The target is a Dabb family protein from Flavobacteriaceae, possibly a single domain of it, and the binder is a 75-residue minibinder.

Target sequence: MEKTNNIEEKFIHLVYFWLKHPENTNDRKAFEQAMQKFLNTTKFAHNKHFGKPAATKRPVVDDSYTYCLKVTFKDIDEHNNYQIEPAHKLFIEEAKPLWERVLIYDSEM

Starting binder: NNNLSDDESSPESELLMEYQLEGSKALYKQKIKKDPNFDLDKVYKKMSKTYKDDYTKKQLKRFQKLLKEIKKAAQ

Predicted complex (target, then binder):
């Protein structure tokens, strides 16, 4: 098995959010501001992606979510450090009232 | 922010320190339960370096005290 040079991508954390009111522009702005603040302050998350469903239309494409977050870690220990970060807790407190559903996929090499 | 004195903290930084203490207590109690030799002094050194610009010296001392209490309770 070939070794990779990017050890920080051995653990991928994917999060899909469904907002309670995805057409409410104030709620979207509040969520995006909370997320941007979190991504600017987290000490442990790497290779960050924050986005919306792309404009792809195929039967197998699930575009029902409002936002997608991807962050990566070196290993599960760094993921655990991320989970207890005060910035992460603050993000949850600010954003949780805005969402109705979250789906998480954690994947490791 | 750089306007804070070494001994003064903002309301937001106090909230963040409370979150830090809460999450750290849960995580490191479990780690030392699984491994009684788990090095909590190394945790403090890493945390102090990682958050050196986010917390005051007094706040970091509160974190150190928590870790000492966790170590004592596990003995």
């Amino acid at each position: 098995m070939e070794k990779t040079n990017n050890i920080e991508e051995k653990f991928i954390h994917l999060v899909y959010f469904w907002l309670k009111h995805p057409e409410n522009t104030n709620d979207r702005k509040a969520f995006e501001q909370a997320m941007q603040k979190f991504l600017n302050t987290t000490k442990f998350a790497h290779n960050k992606h924050f986005g919306k469903p792309a404009a792809t239309k195929r039967p197998v494409v699930d575009d029902s979510y409002t936002y997608c977050l991807k962050v990566t870690f070196k290993d599960i220990d760094e993921h655990n450090n991320y989970q207890i970060e005060p910035a992460h807790k603050l993000f949850i407190e600010e954003a949780k009232p805005l969402w109705e559903r979250v789906l998480i996929y954690d994947s490791e090499m | 922010n750089n306007n804070l004195s070494d001994d003064e903290s903002s309301p937001e930084s106090e909230l963040l320190m409370e979150y830090q203490l809460e999450g750290s207590k849960a995580l490191y109690k479990q780690k030392i339960k699984k491994d009684p030799n788990f090095d909590l002094d190394k945790v403090y050194k890493k945390m102090s370096k990682t958050y050196k610009d986010d917390y005051t010296k007094k706040q970091l001392k509160r974190f150190q005290k928590l870790l000492k209490e966790i170590k004592k309770a596990a003995q």

The site on the target comprises helical residues D77, E78, N80, N81, I84, P86, K89, L90 and E93, with K43, F44 and E85 in loops. Every structure and outcome here is computed, and none is measured. All mutations are in the binder, and each mutant is compared with the parent sequence, the best design up to that point.

What do L15→I, L16→Q, L27→M and D54→P do together? Computed binding drops sharply, and the mutant cannot be placed reliably. In the parent, L15 grazes target L90, L16 rests on target P86 and L90, L27 covers target I84, and D54 forms a salt bridge with target K43. Lost nonpolar contact, lost charge or a helical proline could each contribute.

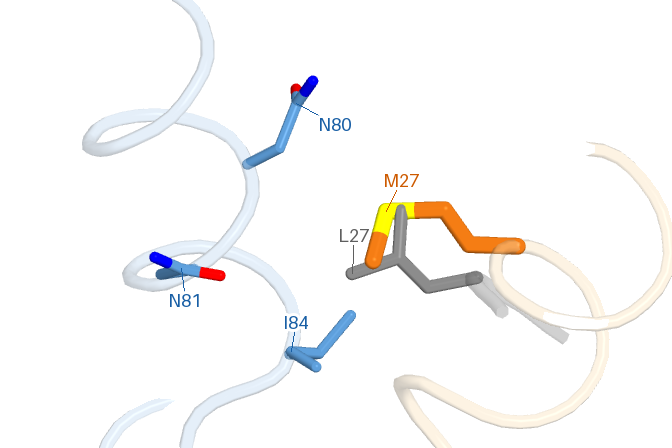
L27→M, overlaid on the parent's pose near target N80, N81 and I84, with the old side chain gray, the new one orange and target residues blue. Each close-up shows one of several predicted models, with close polar atoms joined by dashes; some don't hold up in repeat predictions, and the text doesn't count them.

How does T50→K fare alone? It scores far below the parent. T50, in helix 3, lies against target K43, and with lysine the binding geometry becomes uncertain. Like charges may clash in this setting.

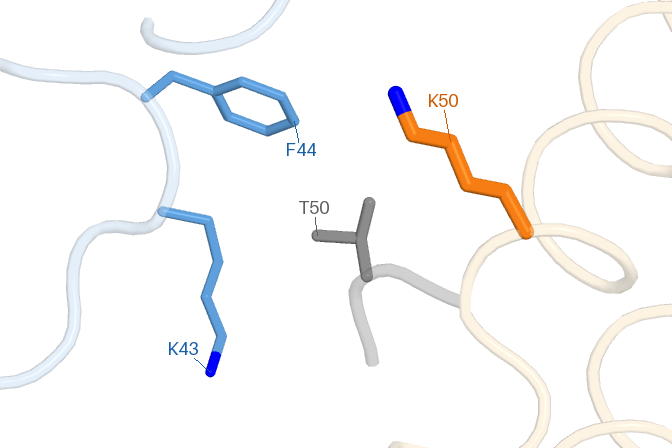
T50→K, overlaid on the parent's pose beside target K43 and F44.

What follows from Y19→D? It is predicted to impair binding severely. The tyrosine, in helix 2, spans target P86, K89 and L90, while the mutant has no dependable placement. A short, charged aspartate probably cannot replace a ring on this largely nonpolar surface.

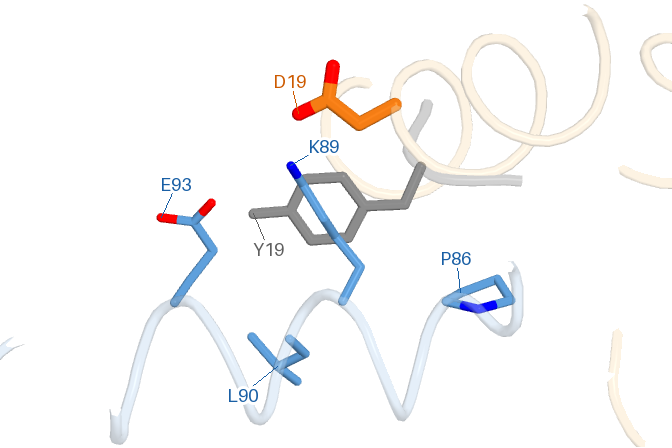
Y19→D, overlaid on the parent's pose near target P86, K89, L90 and E93.

What about E12→R? This charge reversal is computed to be unfavorable and leaves the complex poorly defined. E12 only brushes target K37 and L90, but arginine may be repelled by that lysine.

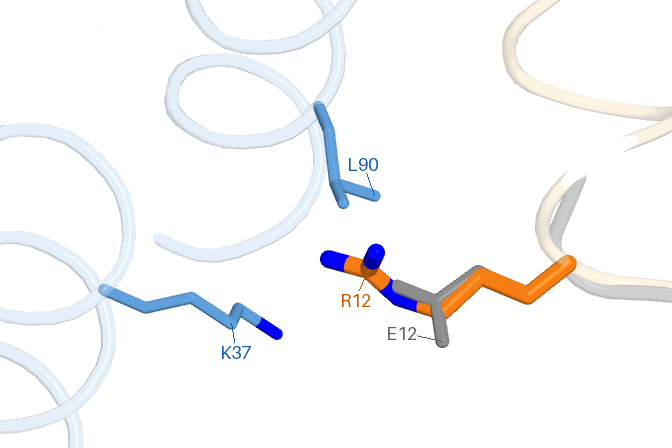
E12→R with target K37 and L90.

How do L16→M, E22→W, K46→R and D54→Q perform as a set? They underperform badly in silico, with no trustworthy arrangement. The set alters the contact of L16 with target P86 and L90, adds bulk where E22 skims target K89, and changes the binder's side of the salt bridges to target E78 (K46) and K43 (D54). Their effects cannot be separated.

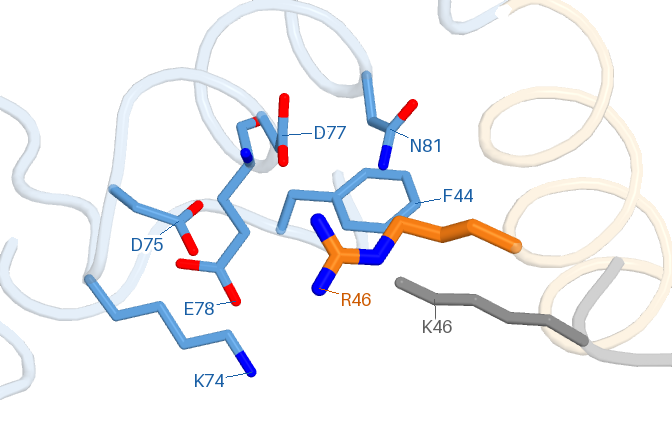
K46→R among target F44, D75, D77, E78 and N81.

Where do Q20→F, T50→I, D54→F and Y55→F lead? Computed binding goes down, and the docking is uncertain. In the parent, Q20 and, faintly, Y55 touch target P86, while T50 and D54 meet target K43. Phenylalanine cannot keep the D54 salt bridge, which is one possible cost.

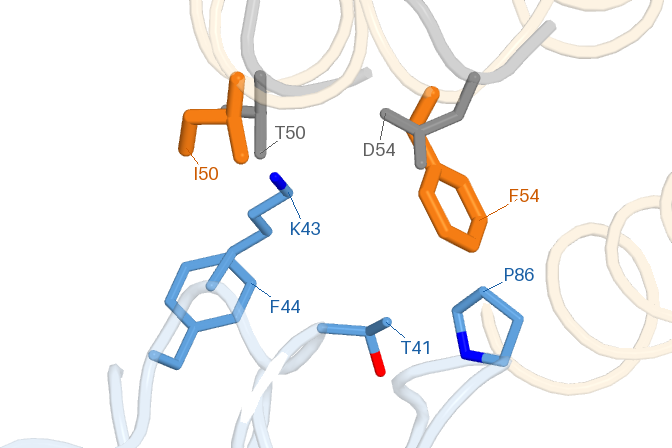
T50→I and D54→F near target K43, F44 and P86.

What is the effect of Y19→F, Q20→I, G23→S's bulkier relative G23→Q, and S24→P? The mutant scores far below the parent and finds no settled position. Y19 and Q20 normally meet target P86, with G23 and S24 at the edge of target I84. Proline may distort helix 2, though it is not tested alone.

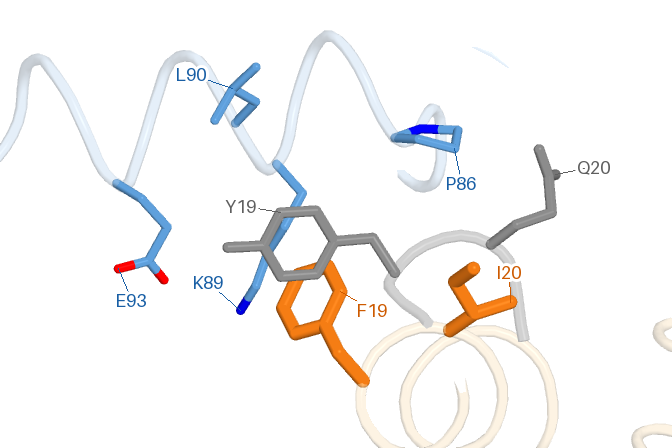
Y19→F and Q20→I, overlaid on the parent's pose near target P86, K89 and L90.

What does D54→E do? It is predicted to impair binding. Both acids form the salt bridge with target K43, so the contacts do not explain the loss. Perhaps the longer, more flexible glutamate fits less well.

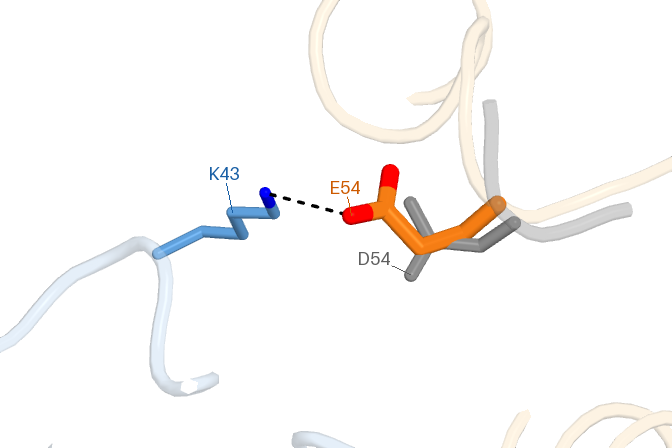
D54→E with target K43.

How do L4→E, G23→S, T50→I and D54→F compare? They are computed to be strongly unfavorable, and no clear binding mode emerges. L4 has no lasting target contact, and G23 just reaches target I84. The other mutations again put nonpolar groups beside target K43 and remove its acidic partner.

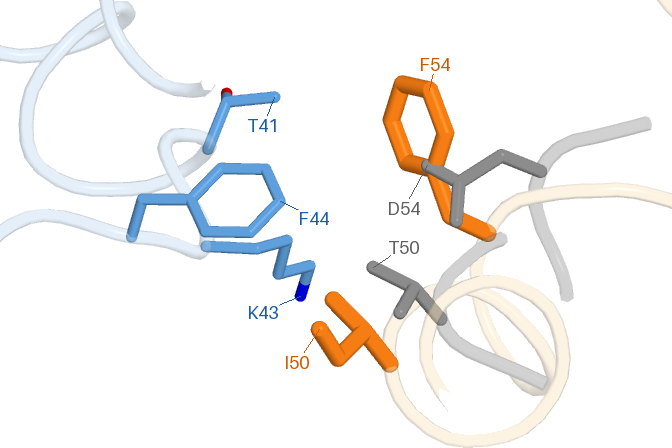
T50→I and D54→F near target T41, K43 and F44.

What happens with L16→I, Y19→I, Q20→F and K46→Y? Computed binding falls steeply, with the placement in doubt. The helix 2 mutations reshape the face over target P86 and L90, and tyrosine cannot form the salt bridge from K46 to target E78. Either change could matter.

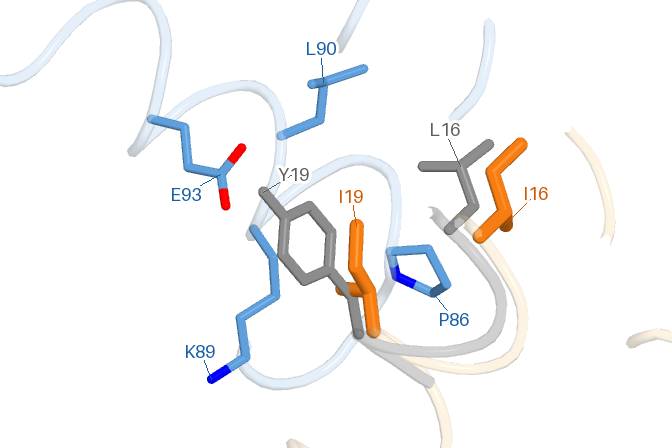
Y19→I and L16→I near target P86, K89 and L90.

What comes of L16→M, Q20→L, M47→F and T50→K? This mutant outperforms the parent in silico and replaces it. M16 keeps target P86 but leaves L90, and position 20 shifts from target P86 to I84. M47 had no steady contact, whereas F47 lies against target F44 and I84. K50 adds contact with target F44 and a backbone hydrogen bond to target K43.

Elsewhere, Y28 gains target N80 and I84, K42 takes over from K31 in pairing with target D77, and K46 loses target E78. Fuller nonpolar coverage plausibly helps, but no single mutation can take credit. Since T50→K alone scores poorly, its effect evidently depends on its neighbors.

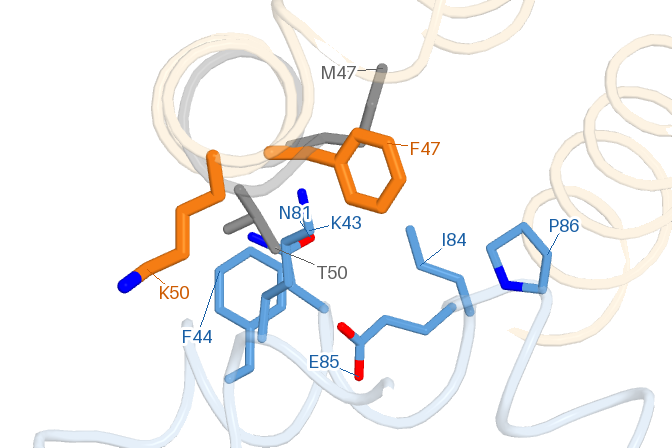
M47→F and T50→K near target K43, F44 and I84, with the old binder overlaid on the new pose.

How does this parent respond to K50→W? Predicted binding is much weaker, and the complex is no longer well defined. Lysine lies along target K43 and F44, where a broad, rigid indole may not fit.

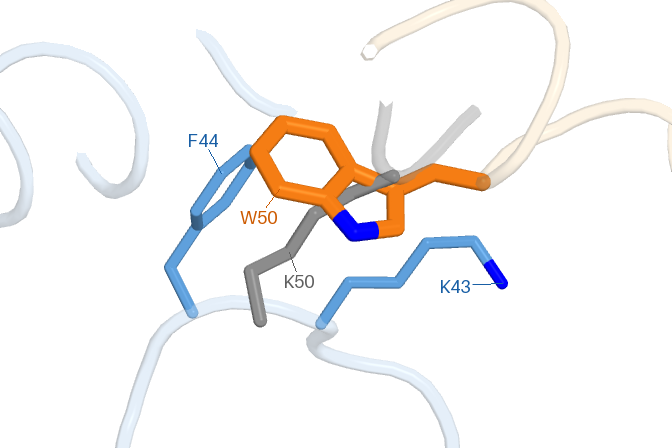
K50→W beside target K43 and F44.

And F63→P? It underperforms by a wide margin in silico, without a reliable docking. F63 reaches target I84 from helix 4. Proline removes that ring and probably disturbs the helix too.

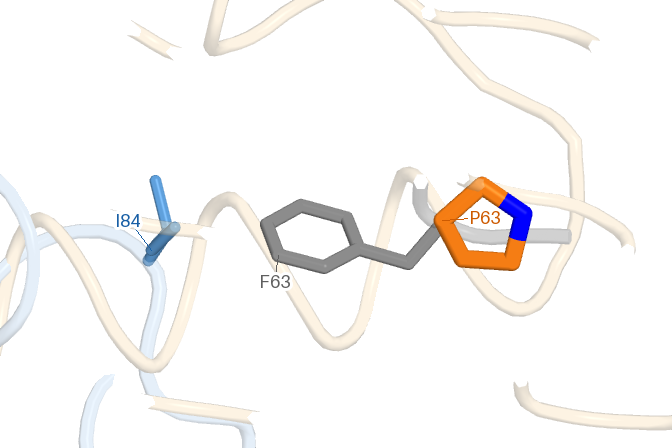
F63→P, overlaid on the parent's pose near target I84.

What does Y55→F do by itself? Computed binding goes up, and the mutation is kept. Either ring in this loop only grazes target P86, so the explanation may be indirect. K46 gains target F44, Y51 gains target P86, and K50 hydrogen-bonds to the backbone of target K43. Meanwhile Y28 leaves target N80, and the salt bridges from K42 to target D77 and K46 to target D75 disappear.

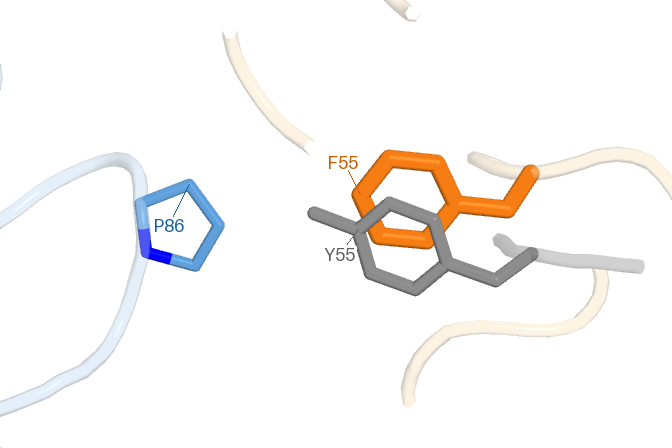
Y55→F beside target P86.

How does A26→K turn out? It is predicted to improve binding and joins the parent sequence. Alanine makes no steady target contact, and lysine brings a like charge near target K89. These contacts do not account for the gain.

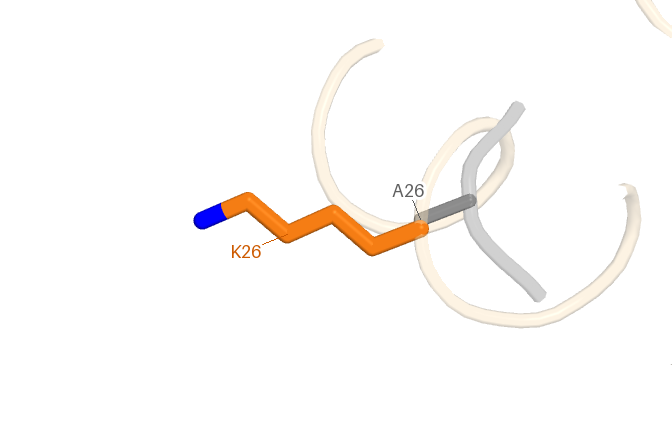
A26→K, with no target residue close enough to draw.

What is the result of E22→D? It scores about level with the parent, which stays. Neither acid holds a contact with the target, so side-chain length seems to matter little here.

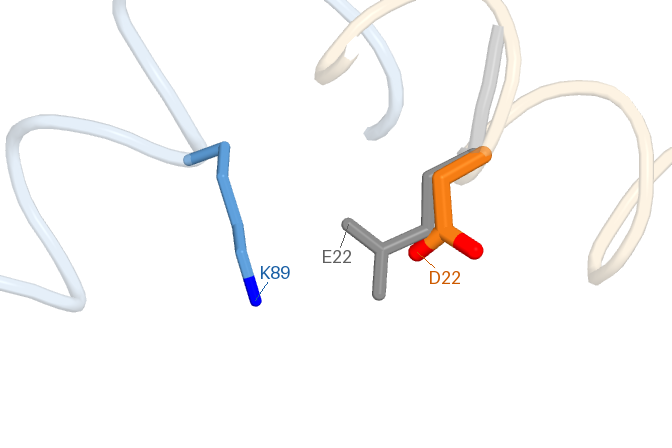
E22→D with target K89.

What about K50→I? Computed binding is essentially unchanged, and lysine is retained. Isoleucine still rests on target K43 and F44 but lacks the hydrogen bond. M16 gains target L90 and K31 pairs with target D77, while L20 and Y28 lose target I84 and F38 loses target D77. These exchanges may cancel, and the hydrogen bond appears dispensable.

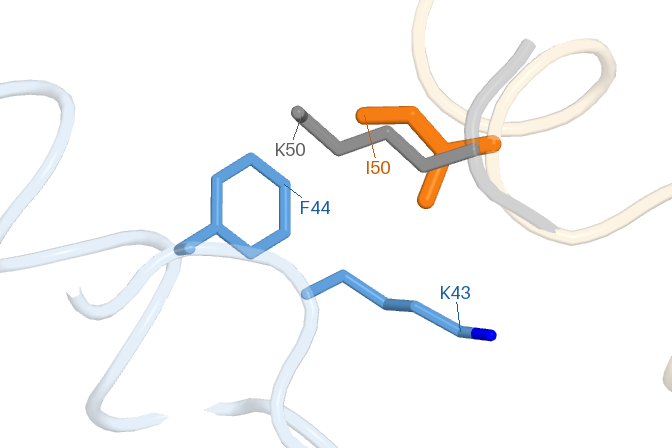
K50→I beside target K43 and F44.

How does Y28→M fare? It is computed to be highly unfavorable, leaving the binder's position unclear. Y28, in helix 2, hydrogen-bonds to target N81 and covers target I84. Methionine has neither the hydroxyl nor the ring that probably serve this mixed surface.

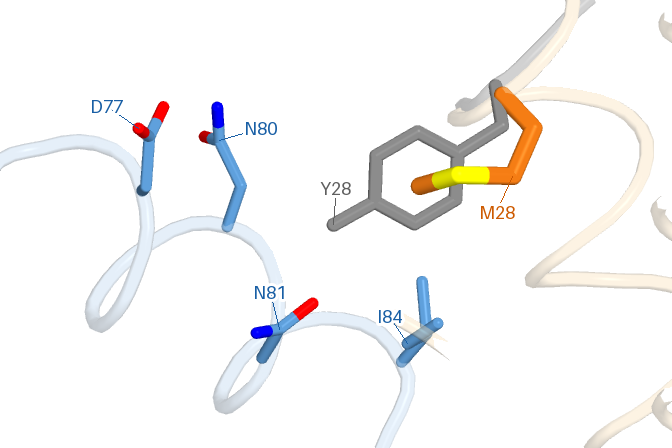
Y28→M, overlaid on the parent's pose near target N80, N81 and I84.

The best design carries L16→M, Q20→L, A26→K, M47→F, T50→K and Y55→F. It scores far above the starting binder, and its interface is predicted with confidence.

Final binder: NNNLSDDESSPESELMMEYLLEGSKKLYKQKIKKDPNFDLDKVYKKFSKKYKDDFTKKQLKRFQKLLKEIKKAAQ

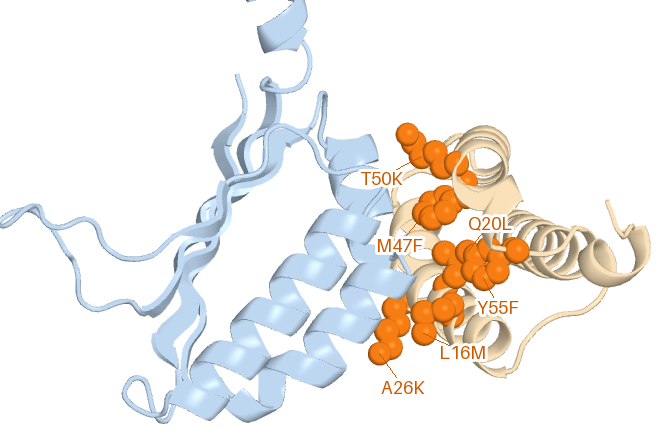
The final complex, with the target pale blue, the binder pale orange and side chains that differ from the start as orange spheres.

The predictions favor broad nonpolar coverage of target F44, I84, P86 and L90. Binder M16, Y19, L20, L27 and F47 supply much of it, with Y51 and F55 also meeting target P86. Single mutations support tyrosine at binder positions 19 and 28, the latter hydrogen-bonding to target N81, and phenylalanine at 55 and 63.

Around target K43, the predictions prefer aspartate to glutamate at binder position 54, and accept lysine or isoleucine at 50 once the neighboring mutations are present. Binder K46 pairs with target E78, and binder Y51 hydrogen-bonds to target E85, though neither is tested alone. Lysine at binder position 26 is favored for unclear reasons. The changes they disfavor include helical prolines, tryptophan at 50, arginine at 12, and loss of the aromatic rings facing target I84 and P86.